# A nanobody against a bacterial GntR family regulator

A glutamine sits partway along the first helix of this target, a bacterial transcriptional regulator of the GntR family. Its amide can both donate and accept hydrogen bonds, and hydrophobic side chains lie close by.

Target sequence: MPFYRQIVDQIAALVRTGQLRAGDQLPSYRDLAGQVLVSLITVRRAYAELQSAGLVVRKQGRGTFVADTVTTASRAALRKQGKAALRAALDQARGLGLSAQELAPIVRALLTELENEQ

Starting nanobody (VHH): QVQLVESGGGLVQAGGSLRLSCTASGRTSGIILSAWFRQAPGKERDRVSAILWAGGSPWYHDSVKGRFTISRDNAKNTVYLQMNSLKPEDTAVYYCAALVYERGGKIKFKLYWGQGTQVTVSS

Folding the sequences together gives this model.
Amino acid sequence: MPFYRQIVDQIAALVRTGQLRAGDQLPSYRDLAGQVLVSLITVRRAYAELQSAGLVVRKQGRGTFVADTVTTASRAALRKQGKAALRAALDQARGLGLSAQELAPIVRALLTELENEQ
Amino acid sequence: QVQLVESGGGLVQAGGSLRLSCTASGRTSGIILSAWFRQAPGKERDRVSAILWAGGSPWYHDSVKGRFTISRDNAKNTVYLQMNSLKPEDTAVYYCAALVYERGGKIKFKLYWGQGTQVTVSS
């Protein structure tokens, strides 16, 4: 896997998870290239792929920004996927004979554990 | 505000092995990529290997493929470089680097560097 591909994949993941939000500005081609010791052409290719995927938009004279519509759609898709995954796990636990009343404190404890992790 | 500390460098005979470690501290939640660079005397700093913290295949420079292996332990905020079949040409100061996103009024990607650790491979 080429190095620029890793840059593209990581930035895309940050956009899709909402860690980079709509309207956030990405570093300039020159700044990023200098920081990760790659050519300007490499960064330009990476940003072009993100733009082709609809994740970022270049604003003439202002730089490259996270696209507004993709961020909203990405959060909705993540919430839908997260809800489906939780329902599947809860259905499995009900199949073992656990009631909703028994599951509630277990879910609450798991959420507390997640909050205490990095 | 990320600090990187390398360890594991030293003197080794050609054909030998070393394992480098790089432990991150501070505001580590923003680390997206970790990498190893090296700088031999009289040469520019060059990329050796890289690994994404969210997963994916590691990247290796052609000169180290098959001999070096990068890995990570996210619970310990630590990245490793296993260096096998070492050659005198691998002699260099090895630097750990982390690419970190930092939120504020603007999003910035910043590369943080460790102090470096000397690896010397004798013939």

That glutamine is the target's Q10. Numbering runs sequentially along each chain, with no antibody scheme, and mutations always refer to the nanobody. Every structure and outcome here comes from computational prediction, and none from an experiment. Each round mutates the current lead and is compared with it. The starting design, our first lead, cannot be placed on the target with confidence.

## The three binding loops

Round 1 makes L52S/F109L, in CDR2 and CDR3, and predicted binding stays about the same. Both side chains shrink, but neither design docks convincingly, so there are no contacts to interpret. The starting design remains the lead.

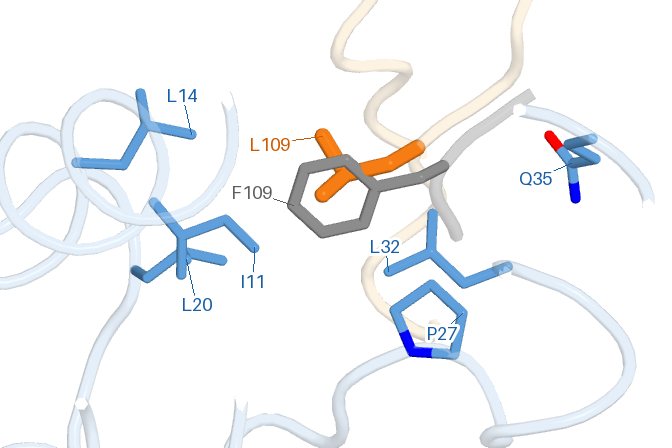
F109L near target L14, P27 and L32, with the old side chain gray, the new one orange and target residues blue. Dashes in these pictures mark polar contacts in a single prediction; only those that persist from model to model count as bonds in the text.

Round 2, I32L/L99V in CDR1 and CDR3, is predicted to leave binding essentially unchanged. These conservative hydrophobic swaps still yield no reliable placement, and they are set aside.

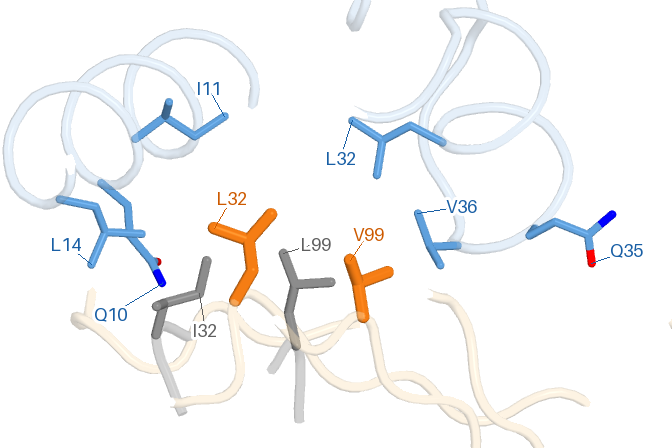
I32L/L99V with target Q10, L14, L32 and V36.

In round 3, L52N is predicted to improve binding. The nanobody now takes up a definite position, with N52 resting against target Q10. An amide plausibly suits this polar neighbor better than leucine does. Serine did not help in round 1, perhaps because it is shorter, though F109L accompanied it. L52N enters the lead.

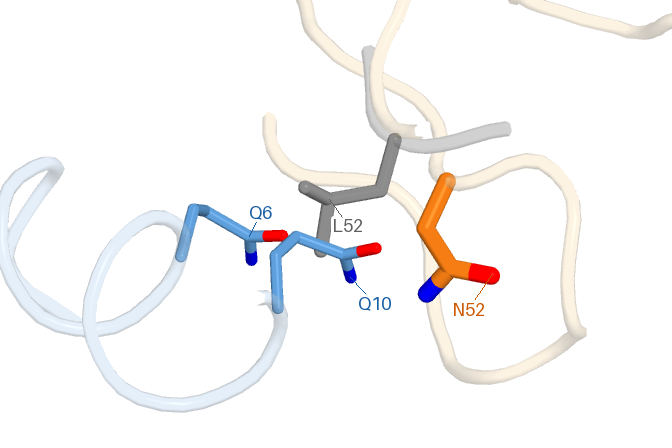
L52N with target Q6 and Q10.

## CDR1 and the flanks of CDR3

Round 4 tries I32Y/L111K, which is predicted to impair binding. In the lead, nanobody I32 lies against target Q10 and L14, and nanobody L111 against target Q35 and V36. The variant has no dependable pose. Tyrosine may crowd the first spot, or lysine may bring an unwelcome charge to the second. Neither is kept.

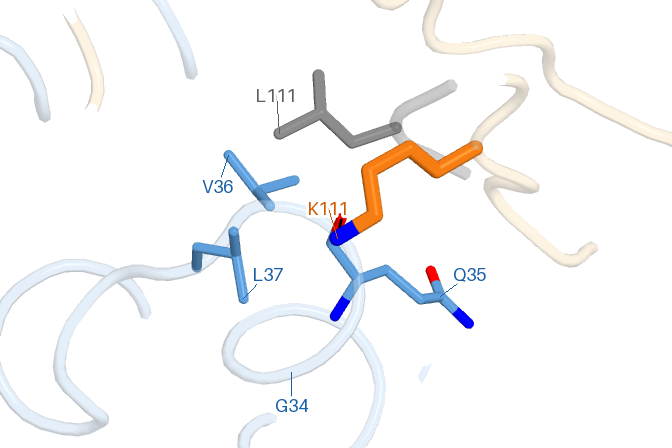
L111K with target Q35, V36 and L37.

With L33Q/R103Y in round 5, the prediction is for greatly impaired binding. Nanobody L33 only grazes target Q6. Nanobody R103 does more: it forms a salt bridge with target D24, hydrogen-bonds to the Q19 backbone and lies along R21 despite their like charges. The variant cannot be placed reliably and is dropped. Losing the salt bridge is a plausible cause, but L33Q may contribute.

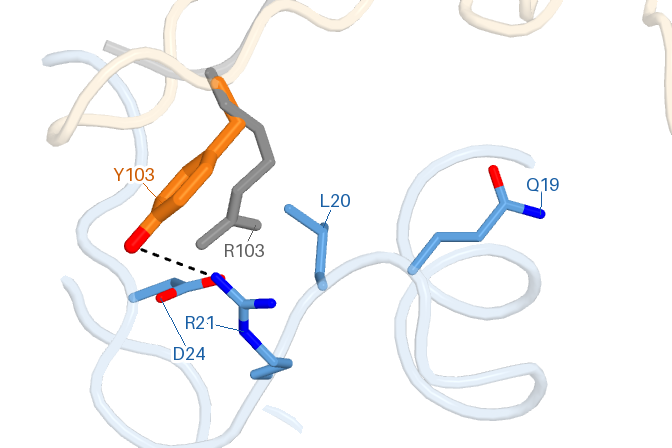
R103Y with target Q19, R21 and D24.

Round 6 tests L33R alone, and it is predicted to impair binding. The leucine's faint contact with target Q6 gives way to an uncertain pose. So little direct contact is at stake that arginine's length or charge seems the likelier problem. The lead stands.

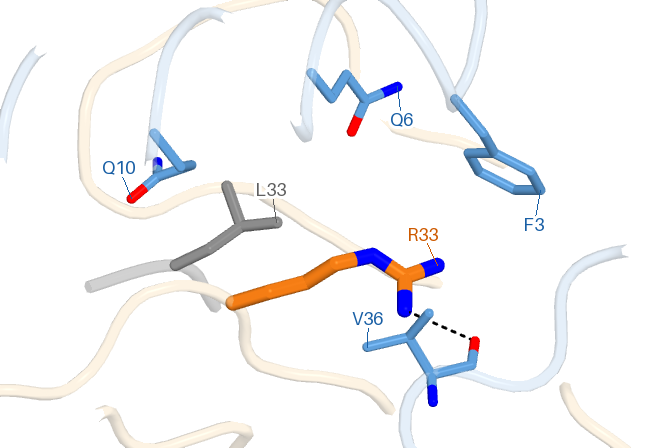
L33R with target F3, Q6, Q10 and V36.

Round 7 brings L33S/K108T and is predicted to improve binding greatly. Where leucine brushed target Q6, nanobody S33 sits against target Q10 and hydrogen-bonds to it. Nanobody position 108 merely trades a glancing contact with target P27 for one with Q35.

The wider interface shifts too. Nanobody R47 and N52 gain hydrogen bonds to the backbone of target V36 and Q6, respectively. Nanobody Y101 moves its hydrogen bond to the backbone of target Q19, while nanobody K106 and I107 let go of target Q25. A small hydroxyl side chain may let the helix settle closer, but the two mutations cannot be credited separately. Both join the lead.

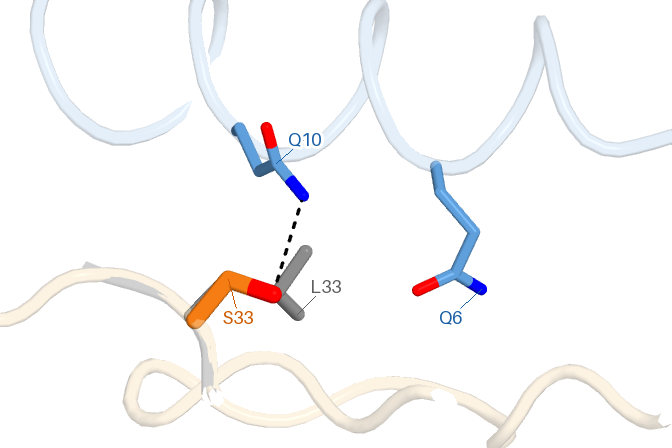
L33S with target Q6 and Q10.

## The CDR3 aromatics and their surroundings

F109Y, in round 8, is predicted to impair binding severely. Nanobody F109 nestles among target L14, P27 and L32, with a backbone hydrogen bond to Q35. Tyrosine keeps that bond and both leucine contacts, but leans on Q35 instead of P27. Meanwhile nanobody S33 loses target Q10, and nanobody L111 loses target V36. The added hydroxyl probably fits poorly in this nonpolar patch and shifts the nanobody. Phenylalanine stays.

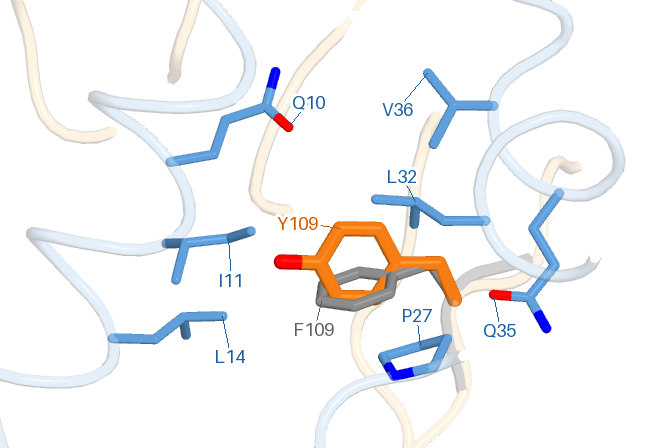
F109Y with target L14, P27, L32 and Q35.

Round 9 pairs S33N/Y101T, and a large impairment of binding is predicted. In the lead, nanobody S33 bonds to target Q10, while nanobody Y101 covers target L14, Q19 and L20 and bonds to the Q19 backbone. The variant lacks a credible pose and is discarded. Threonine is unlikely to match tyrosine's reach, and asparagine may be too big for serine's place.

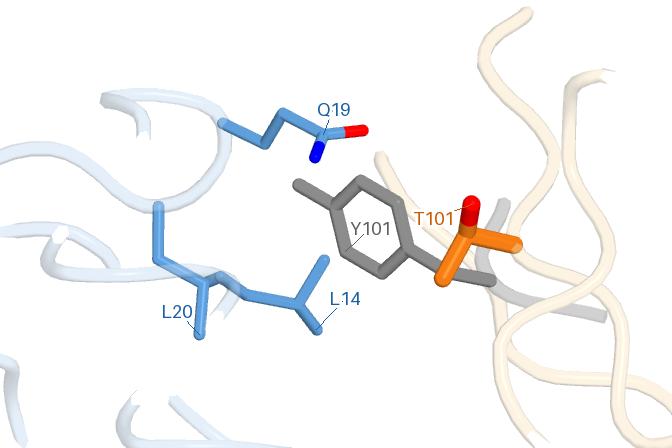
Y101T, laid onto the earlier design's pose, with target L14, Q19 and L20.

Round 10, R103Y/F109L, is predicted to impair binding sharply. It removes both the charge that pairs with target D24 and the ring that meets target L14, P27 and L32. No trustworthy placement remains. Either loss could be responsible, and the lead is unchanged.

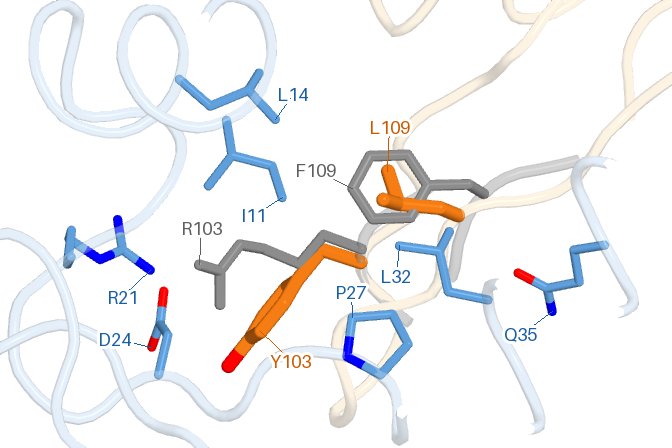
R103Y/F109L with target L14, R21, D24, P27 and L32.

## The first helix and the acidic loop

For I32M/N52H in round 11, the model predicts much impaired binding. Methionine keeps the isoleucine's contacts with target Q10 and L14. Histidine touches target Q6, D9 and Q10, but lacks the asparagine's hydrogen bonds to Q10 and the Q6 backbone. Nanobody S33 and R103 also stop packing against target Q10 and R21, respectively. The missing bonds are the likelier cause, though this is not isolated. The pair is rejected.

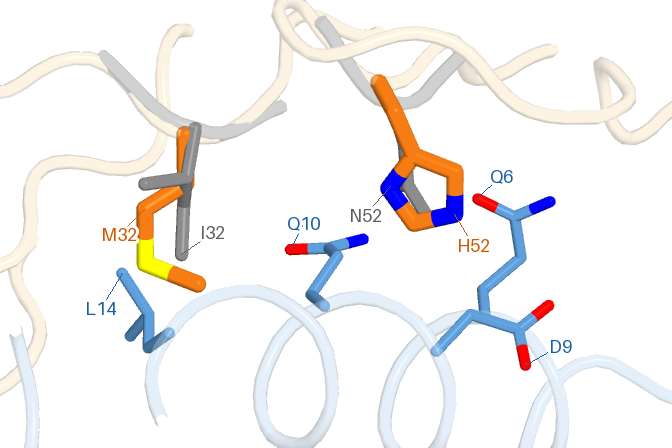
I32M/N52H with target Q6, D9, Q10 and L14.

Round 12 makes S33Q/R103W, which is predicted to impair binding heavily. The variant no longer docks convincingly and is not kept. Glutamine may be too long to copy serine's bond to target Q10, and tryptophan cannot form a salt bridge with target D24.

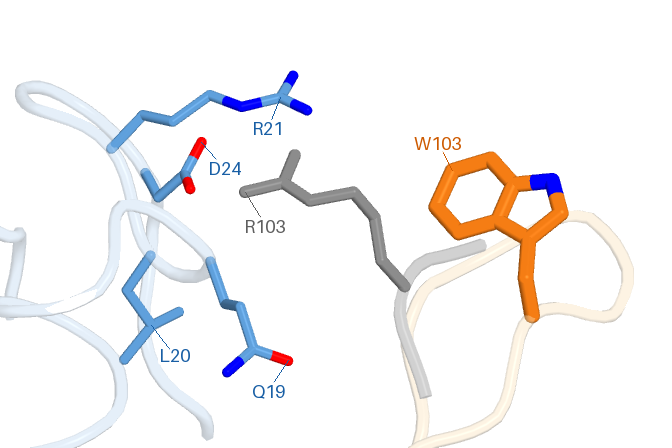
R103W, laid onto the earlier design's pose, with target Q19, R21 and D24.

In round 13, R103G/F109L is predicted to impair binding greatly. Glycine offers no side chain to target D24, leucine offers less surface to the patch around target L14, and the pose becomes uncertain. The lead holds. Every replacement of nanobody R103 so far has fared badly, though always alongside another mutation.

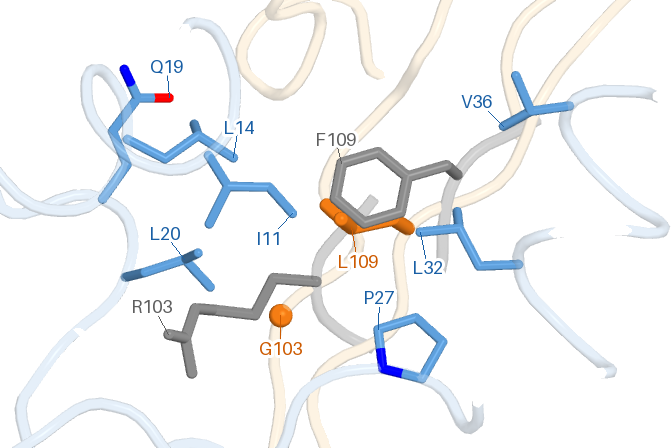
R103G/F109L with target L14, Q19, L20, P27 and L32.

Round 14 introduces I32V/N52K, and the predicted impairment of binding is large. Valine still meets target Q10 and L14. Lysine forms a salt bridge with target D9 but gives up the asparagine's bonds to Q6 and Q10. Nanobody K106 and I107 regain target Q25, while nanobody S33 loses its packing on target Q10 and nanobody Y101 its bond to the target's Q19 backbone. The new salt bridge apparently cannot offset these changes, and neither mutation is retained.

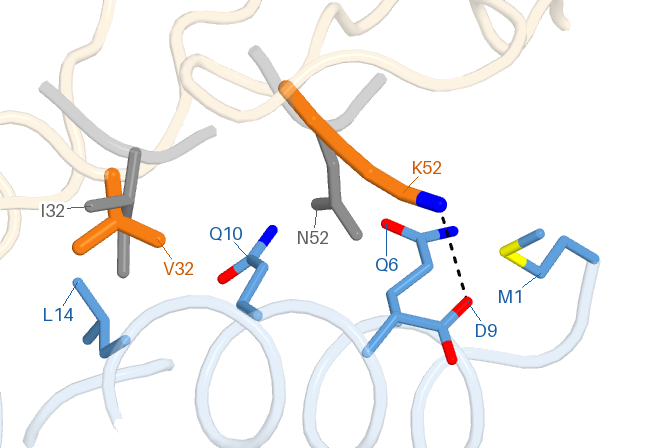
I32V/N52K with target Q6, D9, Q10 and L14.

## The rim of the site

Round 15, G105P/L111Y, is predicted to improve binding. Nanobody position 105 makes no lasting target contact as either glycine or proline. Nanobody Y111 lies against target V36 and L37, as the leucine did, and the nanobody's framework F37 now reaches target L37. Proline may stiffen CDR3, or the larger ring may fill the interface better; the contacts do not settle which. Both pass into the lead.

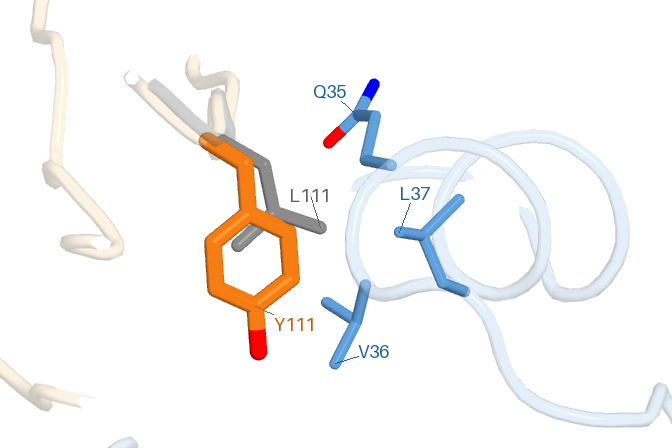
L111Y with target Q35, V36 and L37.

A54N, in round 16, is predicted to make little difference to binding. The CDR2 alanine only skims target A13, whereas asparagine rests against it and hydrogen-bonds to the target's D9 backbone. Why the extra contacts bring no clear gain is not evident, and the mutation is left out.

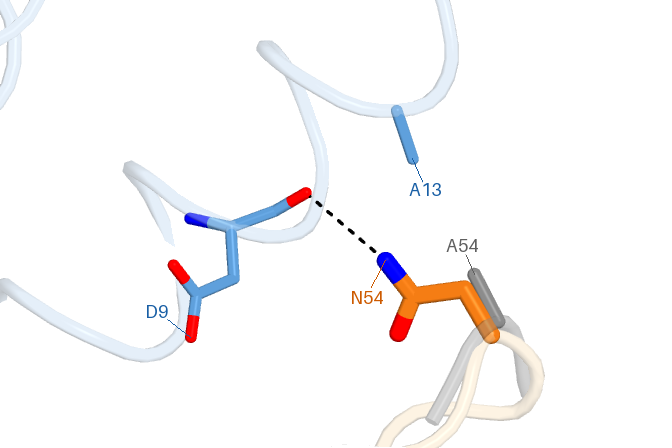
A54N with target D9 and A13.

## What this target wants

The best design is the round 15 lead, carrying L33S/L52N/G105P/K108T/L111Y. Its interface is modelled with confidence, and its predicted binding is far better than the start's.

Final nanobody: QVQLVESGGGLVQAGGSLRLSCTASGRTSGIISSAWFRQAPGKERDRVSAINWAGGSPWYHDSVKGRFTISRDNAKNTVYLQMNSLKPEDTAVYYCAALVYERGPKITFKYYWGQGTQVTVSS

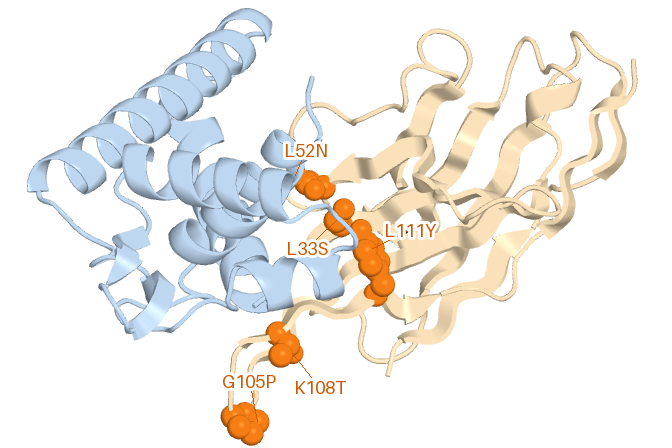
The final complex, with the target pale blue, the nanobody pale orange and side chains that differ from the start as orange spheres.

Around target Q10, the predictions favor compact hydrogen-bonding partners: serine at nanobody position 33 and asparagine at 52, with isoleucine alongside at 32. Larger replacements for that serine and asparagine fare poorly, though always in paired mutations, and arginine at 33 is disfavored by itself.

The target's patch of L14, L20, P27 and L32 appears to want hydrophobic cover, supplied by nanobody Y101, I107 and F109. Avoid adding a hydroxyl at 109. Beside this patch, the predictions favor keeping nanobody R103 paired with target D24.

Target V36 and L37 suit a large, uncharged side chain at nanobody position 111, with framework F37 and W113 also resting on L37 and R47 bonding to the backbone of both. Nanobody S57 and W59 meet the target's N-terminal end, though neither was varied. Throughout, the predictions favor preserving this arrangement over trading part of it for a new salt bridge to target D9.